Researcher: This site mixes greasy side chains with charged ones, so a binder has to cover the former without stranding the latter. The target is a STAS-like domain-containing protein from Paenibacillus, and our binder is a nanobody.

Target sequence: MEIKIQNIVGDNCITREDGQKVYELIFPLLQRKDVVTLDFNNIGVFTSPFLNSAIGPLFKDFSREELREQLLFVNINSVGKSLMKIVIENSSRYYSDEKFRKVHDDILSENEDDGEEN

Starting design: QVQLQESGGGLVQAGGSLRLSCAASGNIDSIIAMGWYRQAPGKERELVASINSGGNTDYADSVKGRFTISRDNAKNTVYLQMNSLKPEDTAVYYCAAWVFDPVPGSPDTYRLGKYWGQGTQVTVSS

The predicted pose of the binder on its target:
């Protein structure tokens, strides 16, 4: 499932309200185990309020492993990447304690410096 | 792609200390957090300590007050200072890094990812 962010919020990812629109669109798709691709083509500006509203709350209901498998980001510019890293780090801090403790046994036997490919 | 190299494990008597190091190399700009996990025989791997890019730390209850995680940004290295070691701390200790990284074979596609080191054995004798 590909979602073109420009069609939802316009040319810029700025407001908490617009972030919530994106969150509400993708949440039920993730619940259905769909792979969701967020396409940021033609997005010029990113803000922390937008990304915190769009992506942050997903960490309350989905594990890092689920999001790694189901949530993809394409055409995100360098500023958006940098802000996304901060949002992911801050949002996952509390929930990462529970999810980190449940690591697949297979990771060690795979021995690919992480048990998974990039 | 991120590579993690642990060092500093070994055999130590109860009450002793060890310092683990984990050096990150490769695409280190993609790293959003680093930490230490451990796995004792027959048990699940568990979080021991983590540190994010802002310096915020988190610890498992079983190690609070005894272990300290720290980071040297210039060397892209995290450290785990382990004091007052107990036989229960015996495990393989793994460095981990969370990243926001390209999917292999698709350089324009990003996702949440994680890398592990190979692990270093810590054995605490009574």
């Amino acid at each position: 499932m590909e979602i073109k962010i420009q069609n939802i919020v316009g040319d810029n990812c700025i407001t908490r309200e617009d972030g919530q629109k994106v969150y509400e669109l993708i949440f039920p798709l993730l619940q259905r185990k769909d792979v969701v691709t967020l396409d940021f083509n033609n997005i010029g500006v990113f803000t922390s309020p937008f990304l915190n509203s769009a992506i942050g709350p997903l960490f309350k209901d989905f594990s890092r492993e689920e999001l790694r498998e189901q949530l993809l980001f394409v055409n995100i510019n360098s500023v958006g990447k940098s802000l996304m890293k901060i949002v992911i780090e801050n949002s996952s801090r509390y929930y990462s304690d529970e999810k980190f403790r449940k690591v697949h046994d297979d990771i060690l036997s795979e021995n690919e410096d992480d048990g998974e490919e990039n | 792609q991120v590579q993690l190299q642990e060092s500093g494990g070994g055999l130590v008597q109860a009450g002793g200390s060890l310092r683990l190091s984990c050096a990150a190399s490769g695409n280190i700009d993609s790293i959003i957090a680093m930490g230490w996990y451990r796995q004792a025989p027959g048990k699940e791997r568990e979080l021991v300590a983590s540190i994010n890019s802002g310096g915020n730390t988190d610890y498992a209850d079983s190690v609070k007050g005894r272990f300290t995680i720290s980071r040297d940004n210039a060397k892209n290295t995290v450290y785990l200072q382990m004091n007052s070691l107990k036989p229960e701390d015996t495990a393989v200790y793994y460095c981990a890094a969370w990243v926001f990284d390209p999917v292999p074979g698709s350089p324009d596609t990003y996702r949440l990812g994680k890398y592990w080191g190979q692990g270093t054995q810590v054995t605490v004798s009574s």

Modeller: Every structure and binding effect here is computed rather than measured. Numbering runs sequentially along each chain, without an antibody scheme. The nanobody's CDR3 lies against target helices and a strand, with CDR1 and CDR2 adding contacts. Each variant is built on the working design, the best so far, and compared with it.

Researcher: Binder F100, in CDR3, rests against target F73, M84, K85 and I88. Is F to Y at position 100 worth pursuing?

Modeller: No, predicted binding is far worse, with no reliable pose. The added hydroxyl probably fits poorly in this largely nonpolar patch.

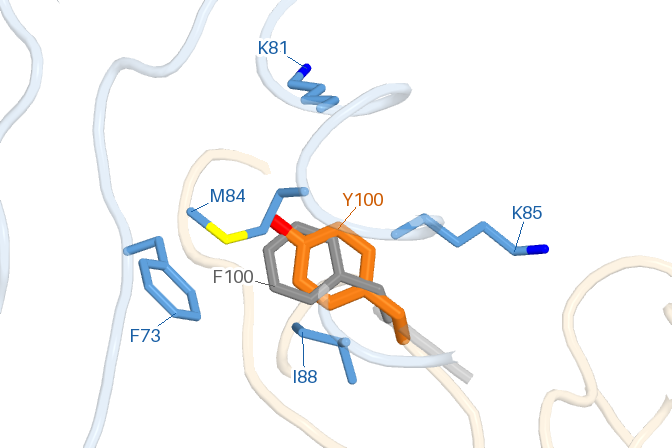
F to Y at position 100 near target F73, M84 and I88, with the old side chain gray, the new one orange and target residues blue. Dashes in these pictures mark polar contacts in a single prediction; only those that persist from model to model count as bonds in the text.

Researcher: In CDR3, D101 has no steady contact and G113 grazes target R68. With D to E at position 101 and G to L at position 113, would binding stay the same?

Modeller: No, it is predicted to fall sharply, and the pose becomes uncertain. Either edit could be responsible.

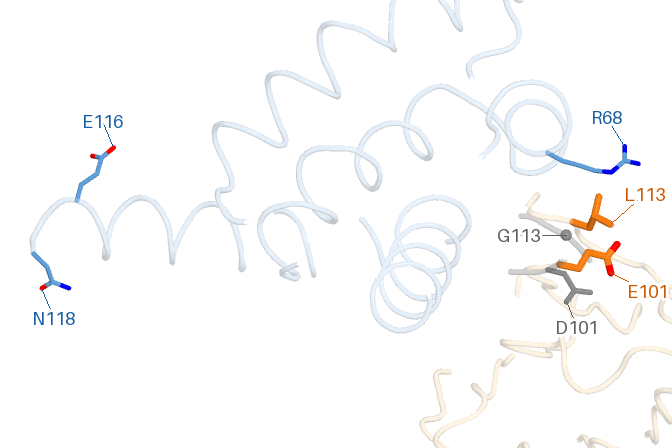
D to E at position 101 and G to L at position 113, with target R68.

Researcher: Should F to L at position 100, against target F73, M84, K85 and I88, be avoided?

Modeller: Yes, predicted binding drops. The pose shifts, and L100 loses target I88, which binder L112 picks up. Leucine seems too small to replace the ring.

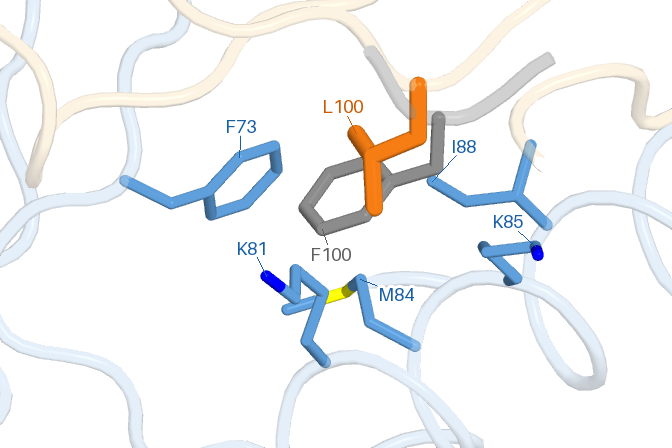
F to L at position 100, with target F73, M84, K85 and I88.

Researcher: N56, in CDR2, just brushes target R93. Would N to D at position 56 improve our hit?

Modeller: No, it is a lateral change in the predictions. The pose shifts, but D56 still only brushes R93 and forms no salt bridge.

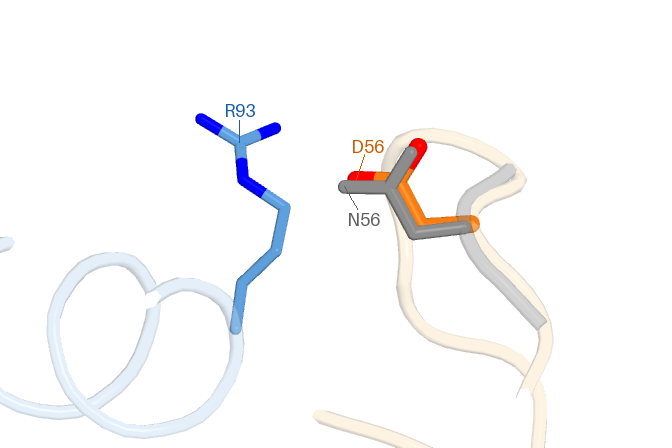
N to D at position 56 near target R93, with the old binder laid onto the new pose.

Researcher: Is G to K at position 113, where glycine skims target R68, worth pursuing?

Modeller: No, modelled binding is much worse, without a dependable pose. Both variants replacing this glycine fare badly, so the loop may need its small size or backbone freedom.

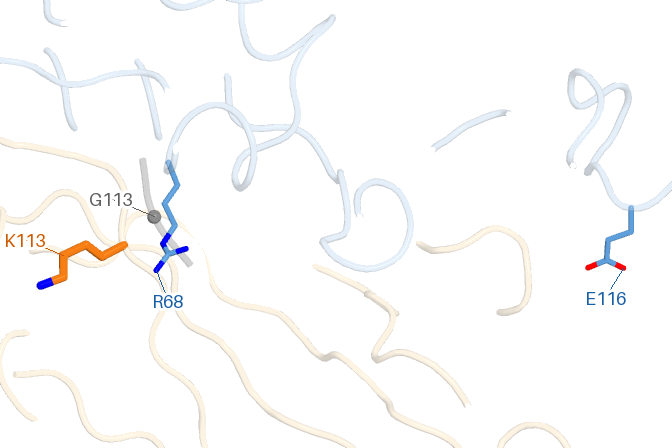
G to K at position 113, with target R68 and E116.

Researcher: P104, in CDR3, makes no lasting contact. If P to K at position 104 were the only difference, would binding hold?

Modeller: Yes, it is expected to stay about level. The lysine finds no partner either, though the pose moves and binder T109 leaves target L72.

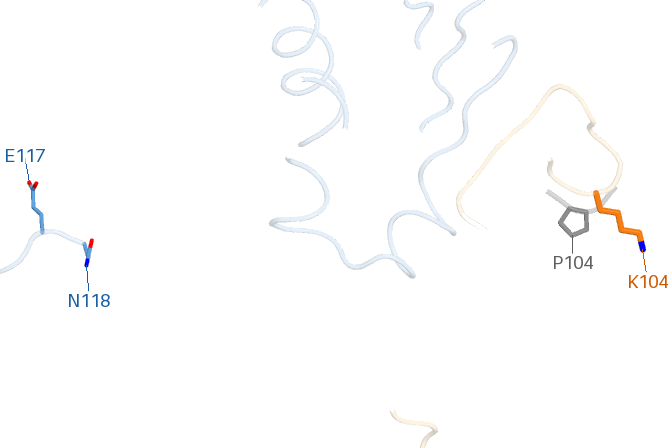
P to K at position 104, with target E117 and N118.

Researcher: R111, in CDR3, lies on target L72 and R68, despite sharing the latter's charge. Should R to D at position 111 be avoided?

Modeller: Yes, predicted binding collapses, and no trustworthy pose emerges. Arginine's long side chain may supply packing that matters more than the repulsion.

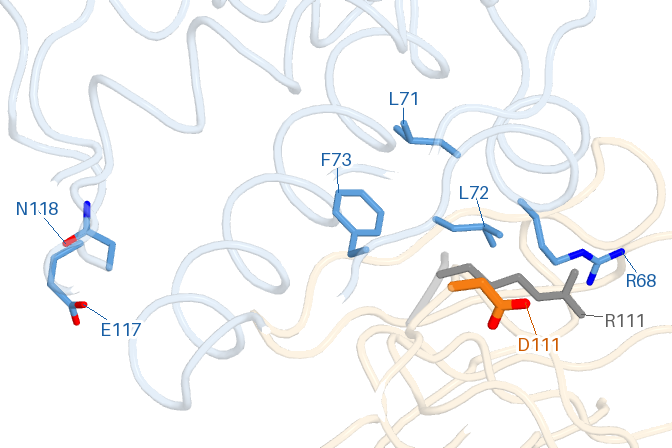
R to D at position 111, with target R68 and L72.

Researcher: Y115, in CDR3, has no consistent contact. Would Y to H at position 115 be an improvement?

Modeller: No, the prediction is much the same. Histidine finds no steady contact either, and in the shifted pose binder F100 loses target K85 at no evident cost.

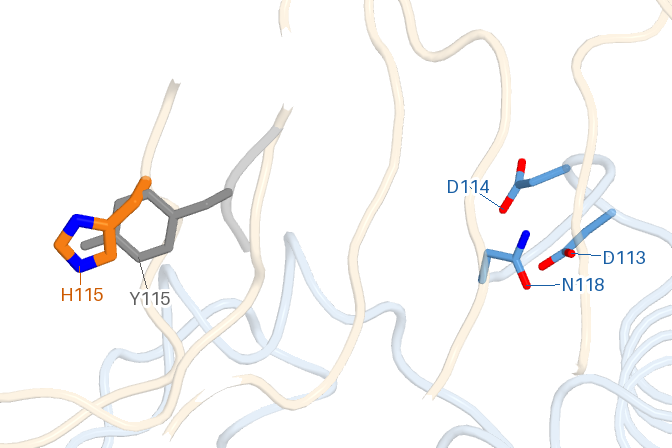
Y to H at position 115, with target D113, D114 and N118.

Researcher: L112, in CDR3, sits against target F59, R64 and R68. Is L to Q at position 112 worth pursuing?

Modeller: Yes, it is predicted to bind better and joins the working design. In a shifted pose, Q112 contacts target F59 and I88, hydrogen bonds to the backbone of R64, and bonds to R68 through its own backbone. Glutamine likely suits a spot offering both packing and a polar partner.

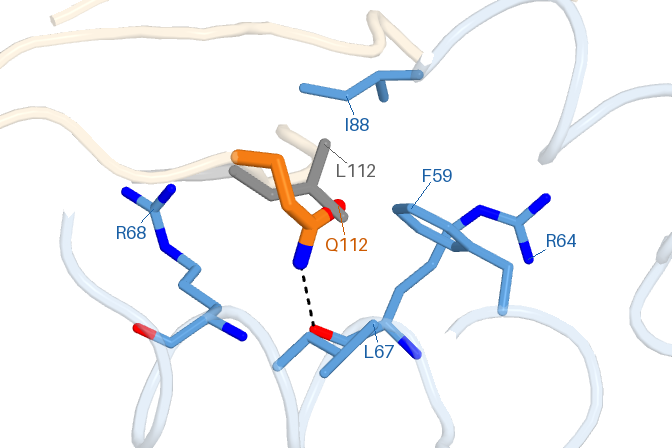
L to Q at position 112, with target F59, R64, R68 and I88.

Researcher: Y110, in CDR3, pairs backbones with target F73, and both leans on and hydrogen bonds to target K81. With only Y to F at position 110, would binding stay the same?

Modeller: No, it is predicted to decrease. Backbone pairing and packing survive but the bond to K81 goes, suggesting that the hydroxyl matters.

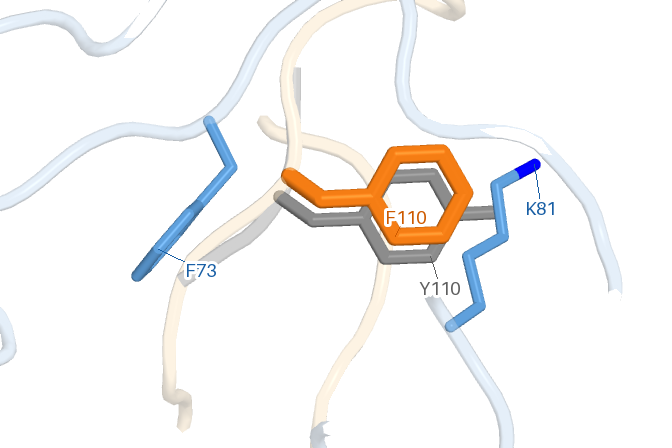
Y to F at position 110, with target F73 and K81.

Researcher: Binder D101 now forms a salt bridge with target R68. Should D to F at position 101 be avoided?

Modeller: Yes, computed binding drops. F101 has no steady contact, and the pose shifts, costing CDR1 its hold on target K85, I88 and E89 despite new contacts elsewhere. The bridge probably helps position the binder.

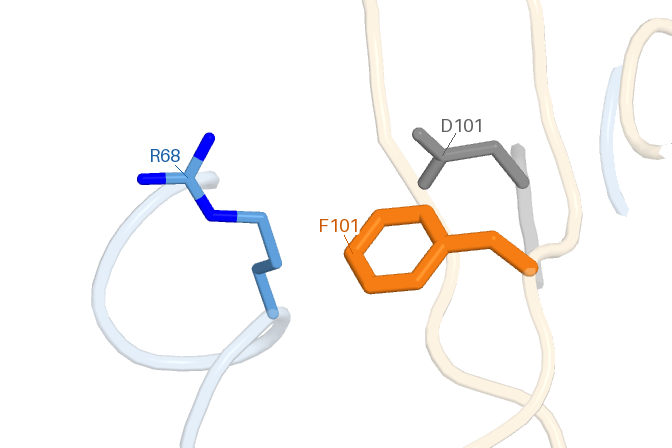
D to F at position 101, with target R68.

Researcher: T57, in CDR2, has no regular contact with the target. Would T to R at position 57 improve our hit?

Modeller: No, it is a sideways step in the model. Arginine finds nothing to hold either.

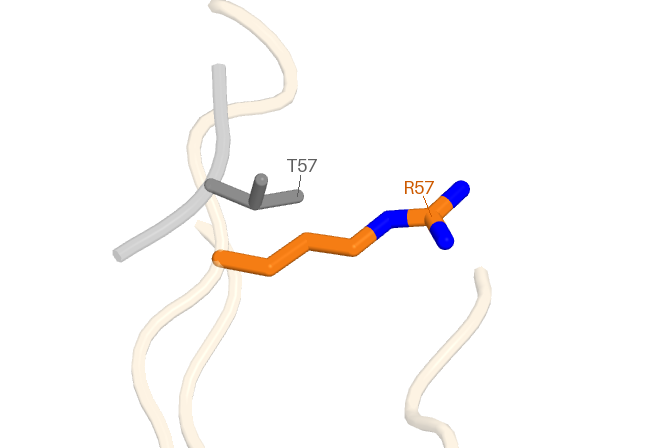
T to R at position 57, with no target residue close enough to draw.

Researcher: D58, in CDR2, grazes target R93, while K114, in CDR3, sits near the like charge of target R64. Is combining D to E at position 58 with K to D at position 114 worthwhile?

Modeller: Yes, predicted binding improves, and both edits carry forward. D114 forms a salt bridge with R64, E58 still only grazes R93, and binder W98 gains target I88, E89 and S92. Turning repulsion into attraction is a plausible cause, though this variant cannot separate the edits.

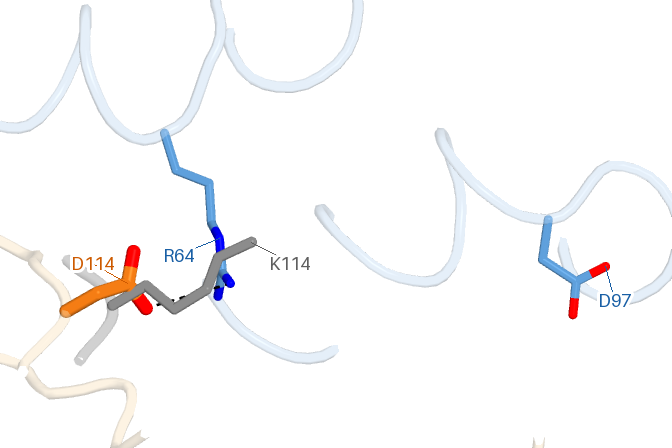
K to D at position 114, with target R64 and D97.

Researcher: Binder Q112 now touches target R64 and I88 and hydrogen bonds to the R64 backbone. With only Q to V at position 112, would binding hold?

Modeller: No, it is expected to weaken. Valine contacts target L67, R68 and I88 but cannot make that bond, and binder W98 loses I88. As with leucine, packing alone seems to offer less.

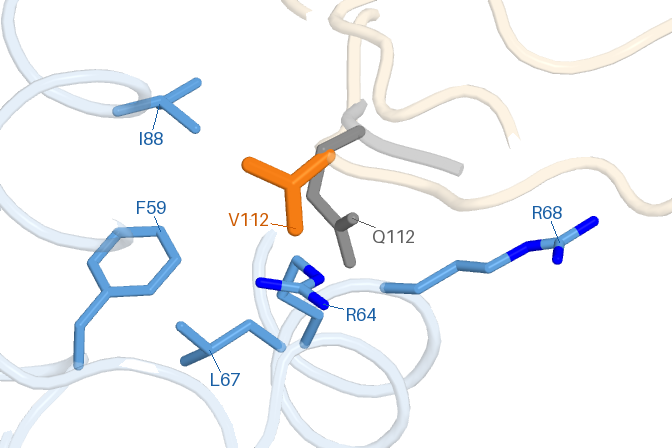
Q to V at position 112, with target R64, L67, R68 and I88.

Researcher: Binder N56 and E58 both skim target R93. Should N to S at position 56 with E to D at position 58 be avoided?

Modeller: Not necessarily; the pair is predicted to be neutral. S56 still skims R93, and D58 has no steady contact. This hints that the earlier gain owes more to D114.

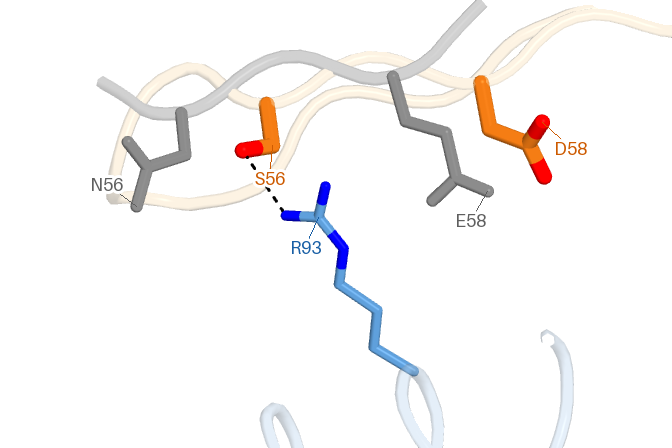
N to S at position 56 and E to D at position 58, with target R93.

Researcher: Binder Y110 still holds target F73 and K81. Would Y to E at position 110 improve our hit?

Modeller: No, it is a large predicted setback, with no credible pose. An opposite charge for K81 apparently cannot replace the ring and its hydroxyl.

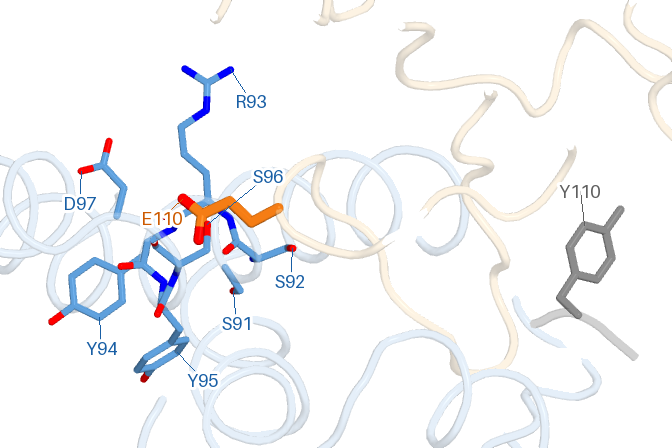
Y to E at position 110, laid onto the earlier design's pose, with target S92, R93 and Y94.

Researcher: Binder F100 now covers target F73, K81, M84, K85 and I88. Is F to E at position 100 worth pursuing?

Modeller: No, predicted binding is far worse and the pose is unresolved. Despite the nearby lysines, burying a charge among nonpolar groups is probably costly.

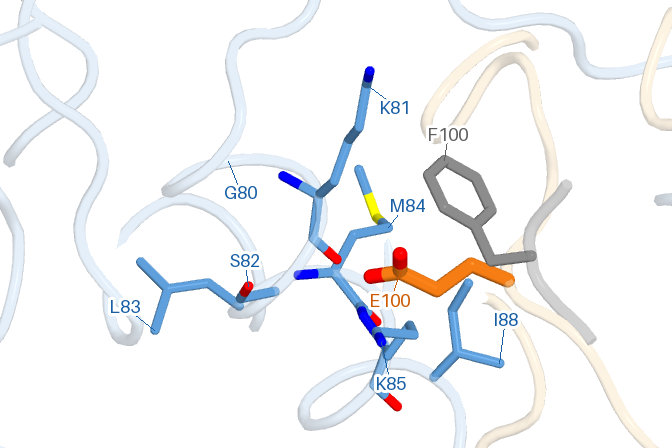
F to E at position 100, laid onto the earlier design's pose, with target K81, M84, K85 and I88.

Researcher: W98, in CDR3, rests on target R64, I88, E89 and S92. With only W to M at position 98, would binding stay the same?

Modeller: No, it is predicted to increase, so the edit is kept. M98 retains all but S92. Binder D101 regains its bridge to target R68, and binder Q112 adds hydrogen bonds to R64 and R68 while losing its packing on R64. The slimmer, flexible methionine may let its neighbours settle.

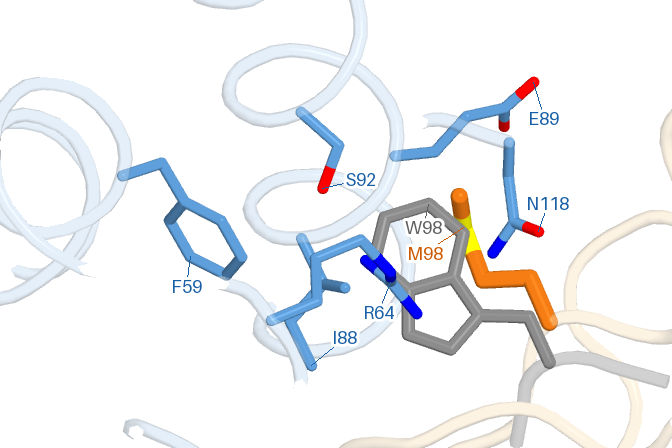
W to M at position 98, with target R64, I88, E89 and S92.

Researcher: Which design comes out best overall?

Modeller: That last variant, carrying E58, M98, Q112 and D114. It has a confidently modelled interface and is predicted to bind far better than the start.

Final design: QVQLQESGGGLVQAGGSLRLSCAASGNIDSIIAMGWYRQAPGKERELVASINSGGNTEYADSVKGRFTISRDNAKNTVYLQMNSLKPEDTAVYYCAAMVFDPVPGSPDTYRQGDYWGQGTQVTVSS

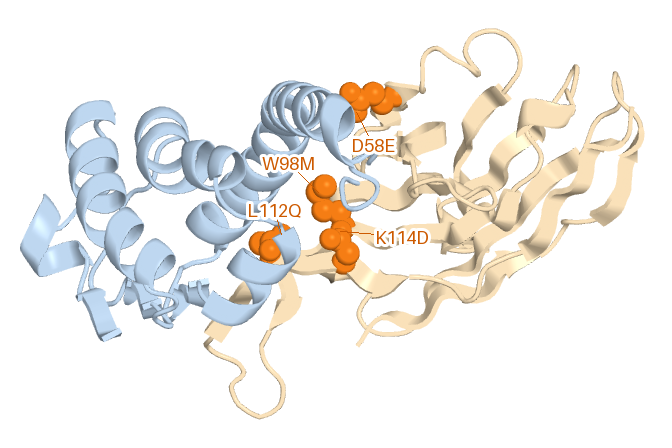
The final complex, with the target pale blue, the binder pale orange and side chains that differ from the start as orange spheres.

Researcher: So what does this target want from a binder?

Modeller: The predictions favor an interface carried by CDR3. They favor phenylalanine at binder position 100 for the patch around target F73, M84 and I88, and tyrosine at 110 to pack on and bond to target K81. Around target R64 and R68, they prefer flexible methionine at 98, hydrogen-bonding glutamine at 112 and aspartate at 101 and probably 114, with arginine kept at 111 and glycine at 113. Binder positions 56, 57, 58, 104 and 115 appear tolerant of the edits tried. The predictions argue against polar or smaller groups at 100, purely nonpolar ones at 112, bulk at 113, and acids at 100, 110 or 111, even with a positive target residue nearby.